Mutating a minibinder against a SnoaL polyketide cyclase

The surface this binder covers on its target, a bacterial SnoaL polyketide cyclase, is mostly β-sheet, with aromatic, aliphatic and charged side chains bordered by loops and a stretch of helix. The binder is a helical protein of 87 residues. All structures and effects on binding described here are computed, not measured.

Target sequence: MQTDTTSNEVVKEFFIAGYLDHDYDRVMELVAEDYVDHSPAGARSNADAVNILRIVKDMFVDLQLVFEDVFSAGELVTTRIQYKGYQAGECCGVAPTGRWVAFDALENFRVVDGKIVESWGYWPEAQITAMLTEQRMFSGI

Starting binder: SEEEGLTPAERKRRRRVRASDALIDNAREMLANAEKEGPELVEAIRKFLLYMILKIGGSPYTDEELEAMNAAQLIDALHEVMIRLEQ

This is the structural model for those sequences.
Amino acid sequence: MQTDTTSNEVVKEFFIAGYLDHDYDRVMELVAEDYVDHSPAGARSNADAVNILRIVKDMFVDLQLVFEDVFSAGELVTTRIQYKGYQAGECCGVAPTGRWVAFDALENFRVVDGKIVESWGYWPEAQITAMLTEQRMFSGI
Amino acid sequence: SEEEGLTPAERKRRRRVRASDALIDNAREMLANAEKEGPELVEAIRKFLLYMILKIGGSPYTDEELEAMNAAQLIDALHEVMIRLEQ
């Protein structure tokens, strides 16, 4: 299977810089000024993308990412990424719980001339909400 | 405007529906690109789509029915599942 490893590397670096390292200057370089985010977050610039990443930084502590699928066709890159962390801020309409969550998300990207110009994202909000609101059971106290 | 008079929850749902529609259009473009590149990439996309449908759950299709679908059919199935979730 042939994939565009350069575009894959741009997308991987975006996730590492943006979600793990909080290197927002690098995110501004990797994402186009006229970037369009088709997710519900709806960013319309690289600066908007940074603002969204700051919000995500506040949602979770000890965030980890697992790159489960990264492949490309033409200028499009598909990712399936597992997010893992403790909920420390509002997420999916749920106030902070401190609970550990792990979920797979899909995000596709268009990469042109080494920059992300568009994205399409899916977080499984119903599944995440269920994990965050499930009542804990105590056994035999 | 279309969002005039909607509650915050209704506006959020409509944003999610629009995002889901855009994702499906992107999946169709990805498949078209992969078809130009070769059958191995098409199969990778098919497996990815099948995984996502099974993970989301709530499909009106059995696992056996989904496993028999090609990539284009799986995009349609994914769209149907997403529409149901955004009701």

Each design mutates the incumbent, the best binder so far, and is compared with it. Mutations carry forward only when a design takes over that role.

The first design is K12Y+L23D, in helix 1. Lys12 forms a salt bridge with the target's Glu125, and Leu23 rests against its Trp120. The pair is predicted to destabilize the complex greatly, and no reliable binding mode emerges. Losing the bridge or burying a carboxylate could each be responsible.

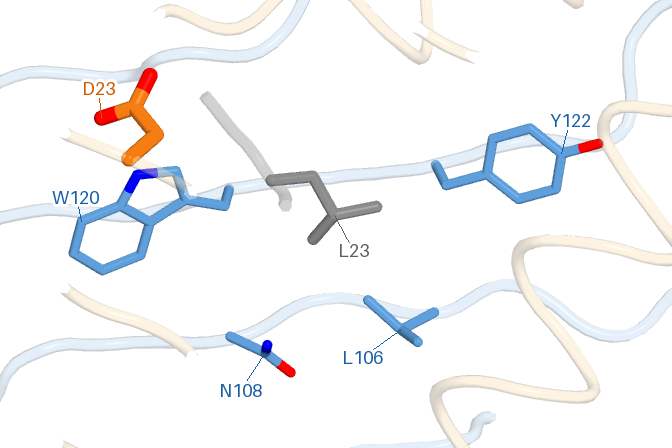
L23D overlaid on the earlier pose near target Leu106, Trp120 and Tyr122, with the old side chain gray, the new one orange and target residues blue. These views use one predicted model apiece and draw its polar contacts as dashes; the text goes by what most predictions agree on, which may be fewer bonds.

In R16Q+A34Y, Arg16 also pairs with target Glu125, while Ala34 grazes target Ala73. This design is expected to be a much weaker binder and cannot be placed with confidence. The missing charge may matter, or tyrosine may need more room than there is.

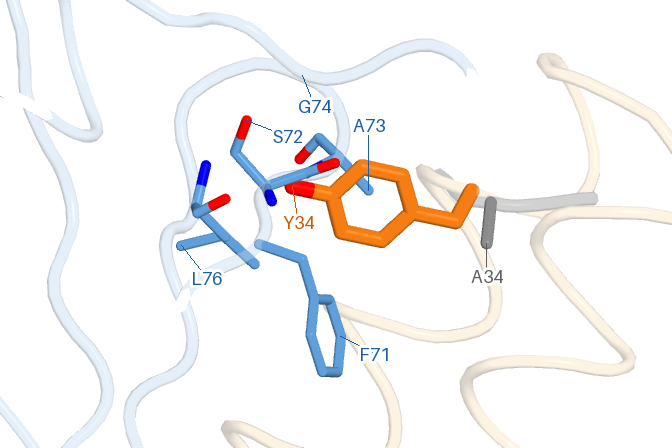
A34Y overlaid on the earlier pose, near target Phe71, Ala73 and Leu76.

R15V replaces an arginine that only brushes target Pro40. The binder is predicted to bind far worse, with no dependable pose. So slight a contact does not explain this, though valine's poor fit in helices might.

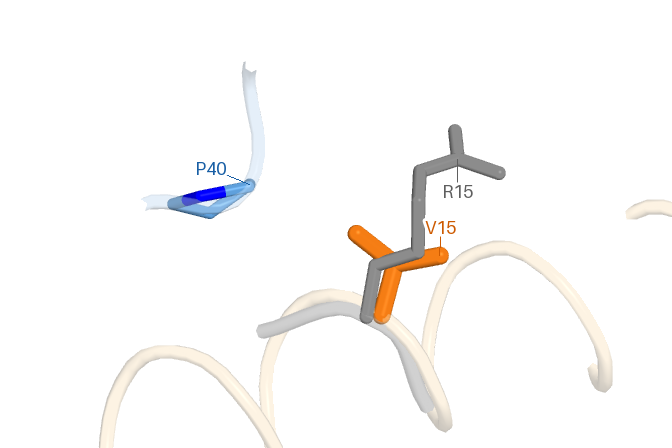
R15V overlaid on the earlier pose, beside target Pro40.

F48L changes a helix 2 residue lying against target Phe71, Thr78, Arg80 and Leu106. It is predicted to stabilize the complex greatly, and the design becomes the incumbent. Leucine trades Thr78 for target Asp69 and keeps the other partners. The binder's Ala44 now reaches Phe71 and its Ile56 gains a backbone hydrogen bond to target Gln127, while contacts with target Gly74 and Met1 are lost. A smaller side chain probably lets the helix settle better on the sheet.

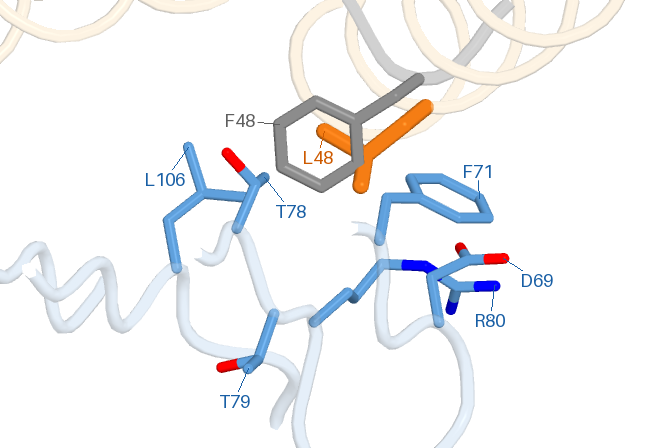
F48L among target Asp69, Phe71, Arg80 and Leu106.

Next comes A22L+M82A. Ala22 touches target His38 and makes a backbone hydrogen bond to target Trp120, while Met82, in helix 4, meets target Tyr122. By the model, this design is far less likely to bind, and its placement is uncertain. Crowding at 22 and lost packing at 82 are both plausible causes.

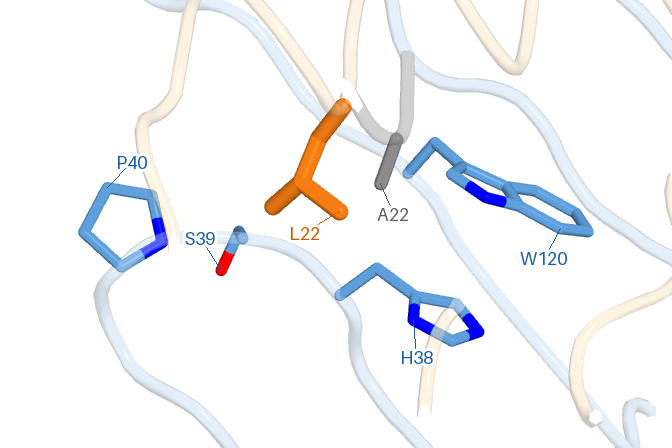
A22L overlaid on the earlier pose, near target His38 and Trp120.

N26Y+E37L alters Asn26, which hydrogen-bonds to the target's Asn108 and touches its Trp120, and Glu37, which lies against its Ala73. The combination is predicted to be very harmful and yields no trustworthy pose. Tyrosine may be too large to reproduce asparagine's short polar link.

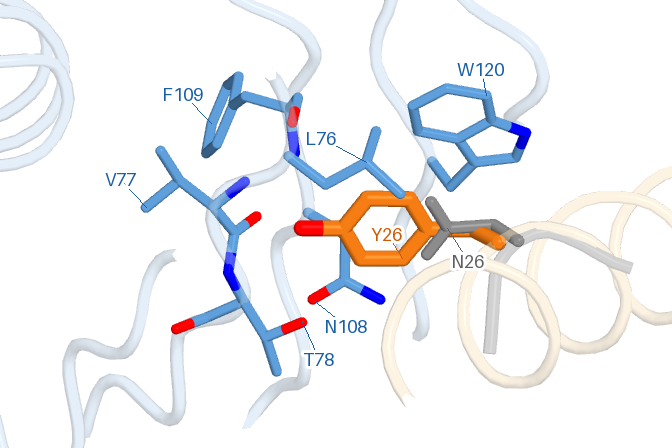
N26Y overlaid on the earlier pose, near target Asn108 and Trp120.

In M30A+E37W, Met30 spans target Phe71, Ser72, Ala73, Leu76 and Thr78, with Glu37 also against Ala73. A much weaker binder is expected, and its position is unresolved. Alanine would leave much of that patch uncovered, although the tryptophan could also contribute.

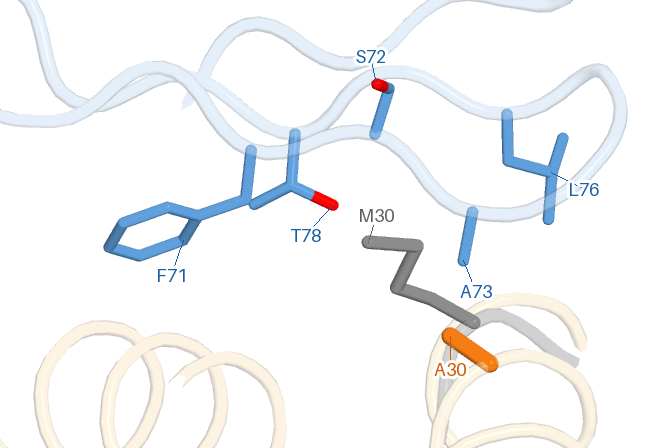
M30A overlaid on the earlier pose, near target Phe71, Leu76 and Thr78.

A19T changes an alanine nestled against the target loop at Ser39 and Pro40. This mutation alone is predicted to destabilize the complex severely, leaving no convincing pose. The helix probably passes too close to the loop for a branched side chain.

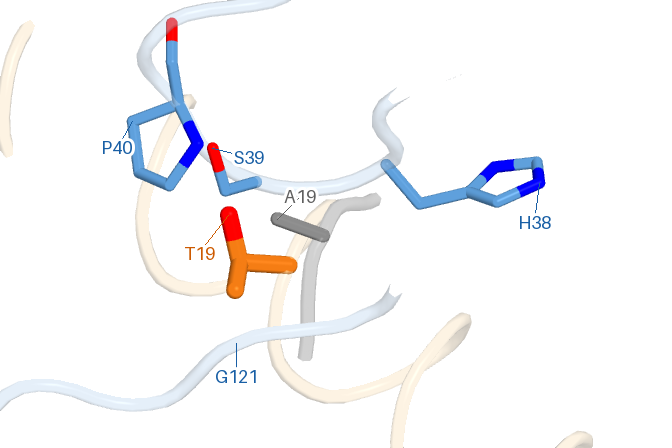
A19T beside target His38, Ser39 and Pro40.

E29R reverses the charge of a glutamate that touches the target's Leu76 and forms a salt bridge with its Arg110. The design is predicted to bind much worse and finds no clear placement. The likely reason is that attraction to Arg110 becomes repulsion.

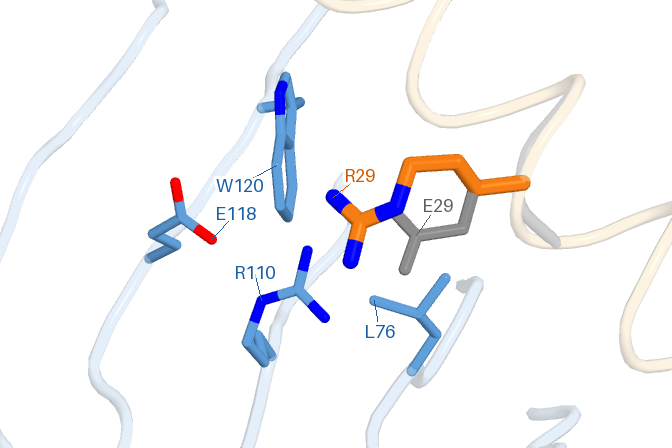
E29R overlaid on the earlier pose, near target Leu76 and Arg110.

N33V+A34Q+L48E involves two helices. Asn33 hydrogen-bonds to the backbone of target Ala73, which Ala34 grazes, and Leu48 contacts target Asp69, Phe71, Arg80 and Leu106. The model makes binding far less likely and offers no firm pose. Glutamate near Asp69 is one suspect, but the three effects cannot be separated.

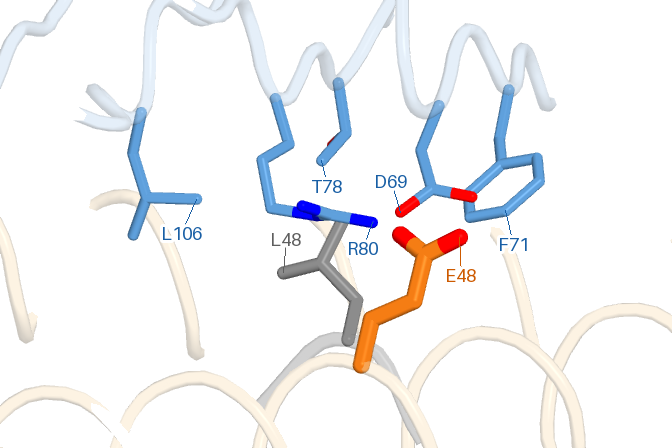
L48E overlaid on the earlier pose, near target Asp69, Phe71 and Arg80.

I56Y replaces an isoleucine that leans on target Tyr122 and makes the backbone hydrogen bond to target Gln127. The change is predicted to be very harmful. Tyrosine finds no lasting partner and the binder shifts: its Leu23 gains target Leu106, but its Met30 and Glu37 lose contacts along target residues 71 to 73. The ring apparently cannot fit where isoleucine does.

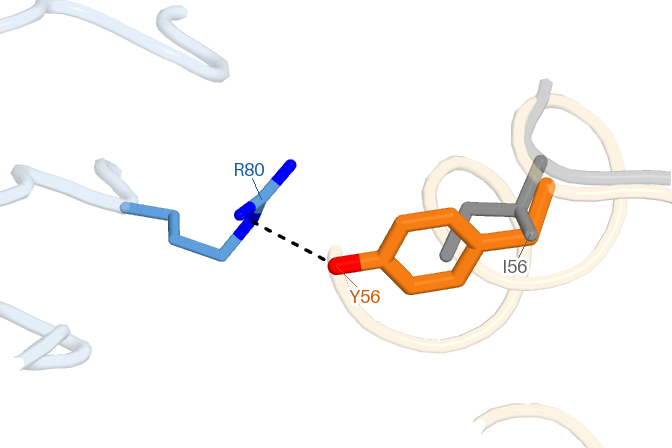
I56Y near target Arg80, with the old binder overlaid on the new pose.

In N33L+A44K, Asn33 bonds to the backbone of target Ala73 and Ala44 touches target Phe71. The pair is predicted to be helpful and joins F48L in the incumbent. Leu33 gives up the hydrogen bond but contacts both Ala73 and target Leu76, while Lys44 stays on Phe71. Added nonpolar contact from either residue may explain the gain.

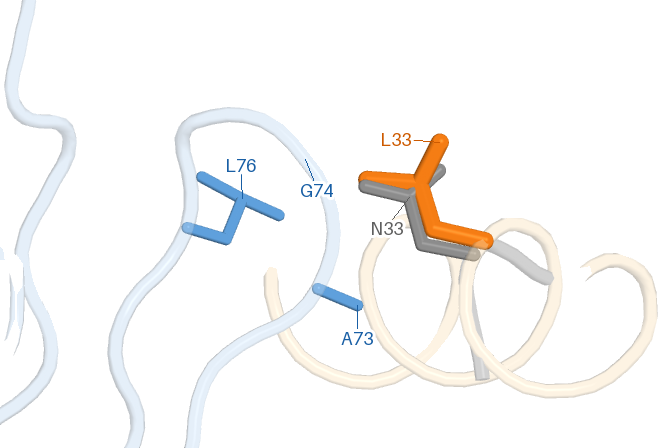
N33L beside target Ala73, Gly74 and Leu76.

A22S+N26Q changes two neighbors of target Trp120, with Ala22 also touching target His38 and Asn26 bonding to target Asn108. The mutations are predicted to be harmless but bring no clear gain, so the incumbent stays. Ser22 hydrogen-bonds to Trp120, and Gln26 keeps the Asn108 bond. Extra packing elsewhere may offset a lost hydrogen bond between binder Tyr51 and target Asp104.

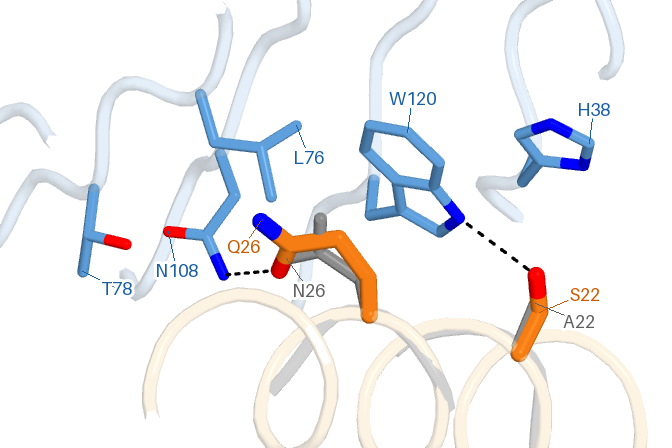
A22S+N26Q near target His38, Asn108 and Trp120.

In S20I+M30I+I45F, Ser20 has no regular partner, Met30 covers target residues 71 to 73 and Leu76, and Ile45 touches target Phe71. This design is expected to be a stronger binder, and all three mutations carry forward. On the target, Ile20 reaches Tyr122, Ile30 meets Leu76 and Asn108, and Phe45 spans Phe71 and Thr78. Together, the new packing seems to outweigh losses that include binder Ala22's backbone hydrogen bond.

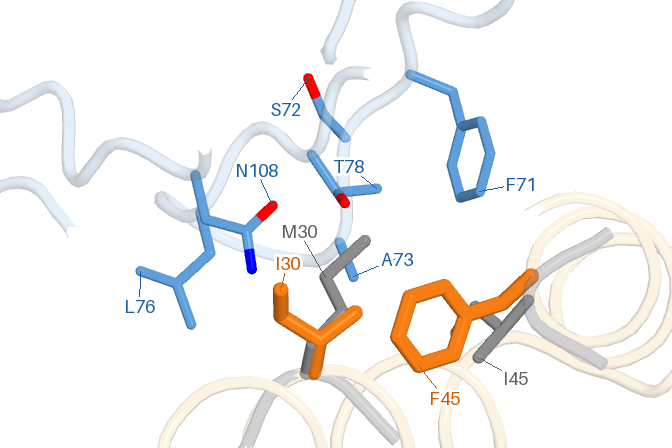
M30I+I45F near target Phe71, Leu76, Thr78 and Asn108.

E37G+L85M alters Glu37, now hydrogen-bonded to the backbone of target Gly74, and Leu85, which sits against target Ala126. The design is predicted to bind about equally well and is not kept. Gly37 loses contact, Met85 only skims the target, and binder Met52 gains target Tyr122. The two original contacts may contribute little.

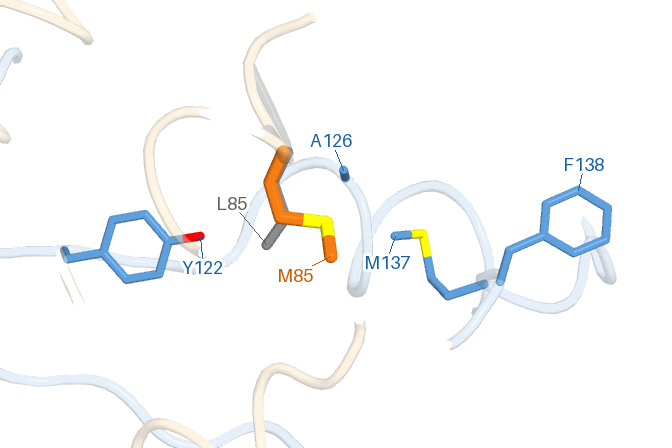
L85M near target Tyr122 and Ala126.

I20W+N26V+L48K changes Ile20 on target Tyr122, Asn26 at target Asn108 and Trp120, and Leu48 on target Asp69, Phe71 and Thr78. The set is predicted to destabilize the complex. Trp20 has no stable partner, and Val26 touches target Leu106 and Trp120 but cannot bond to Asn108. Lys48 gains a salt bridge to Asp69, apparently too little to compensate.

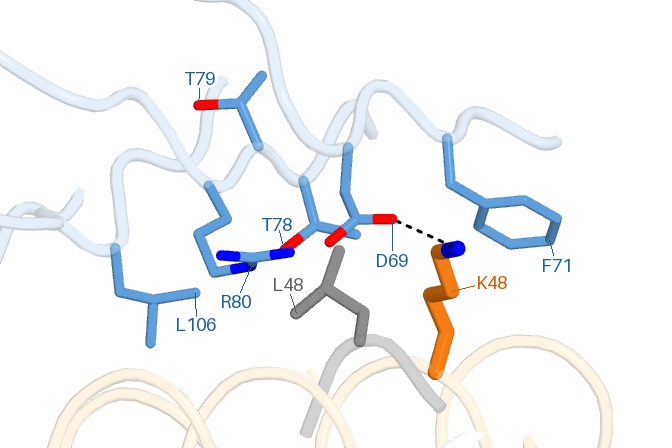
L48K among target Asp69, Phe71 and Arg80.

In A22V+L41E+L48Y, Ala22 lightly touches target His38 and Trp120, Leu41 covers target Phe71 and Ala73, and Leu48 sits as before. A far weaker binder is expected. Val22 makes fuller contact with the same partners, Glu41 merely brushes target Ser72, and Tyr48 leaves Phe71 and hydrogen-bonds to the backbone of target Thr79. Uncovering Phe71 is a plausible cause, though no mutation is isolated.

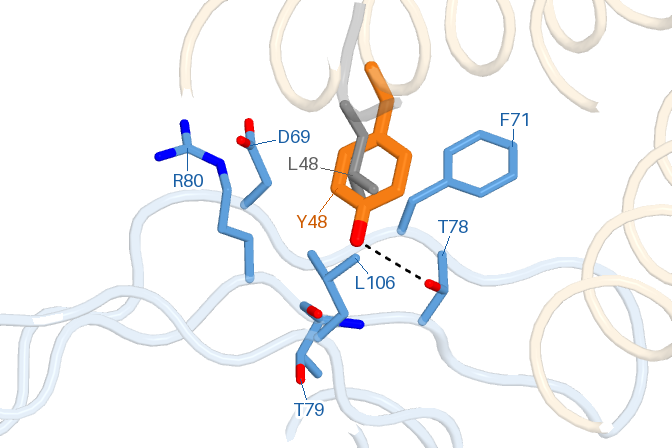
L48Y among target Asp69, Phe71, Thr79 and Arg80.

The best design overall carries S20I+M30I+N33L+A44K+I45F+F48L and is predicted to bind far better than the start, with a confidently modelled interface.

Final binder: SEEEGLTPAERKRRRRVRAIDALIDNAREILALAEKEGPELVEKFRKLLLYMILKIGGSPYTDEELEAMNAAQLIDALHEVMIRLEQ

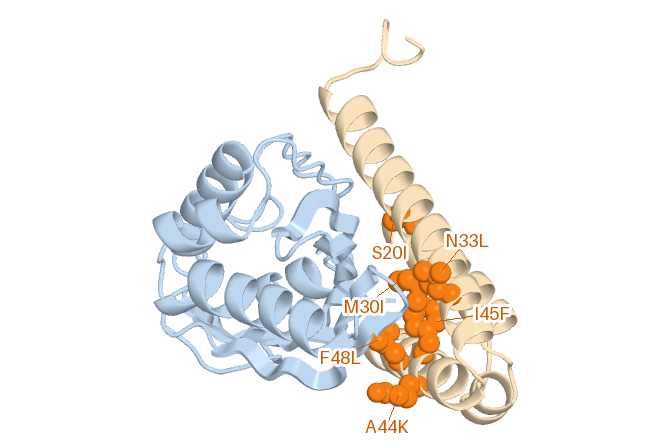
The final complex, with the target pale blue, the binder pale orange and side chains that differ from the start as orange spheres.

The predictions favor a binder that lays nonpolar side chains from two helices across the sheet. In helix 1, Ile20 and Leu23 cover the region of target Trp120 and Tyr122, while Ile30 and Leu33 meet target Leu76. In helix 2, Leu41, Lys44, Phe45 and Leu48 surround target Phe71. Leucine over phenylalanine at 48 is the only gain traced to a single mutation.

They also favor a small residue at binder position 19, an acid at 29 facing target Arg110, an amide at 26 for target Asn108, and keeping the binder's Arg15 and Ile56. Single mutations argue against valine at 15, threonine at 19, arginine at 29 and tyrosine at 56. Acids at 23, 41 or 48 and anything larger than serine at 22 also look unfavorable, although that evidence comes only from combined mutations.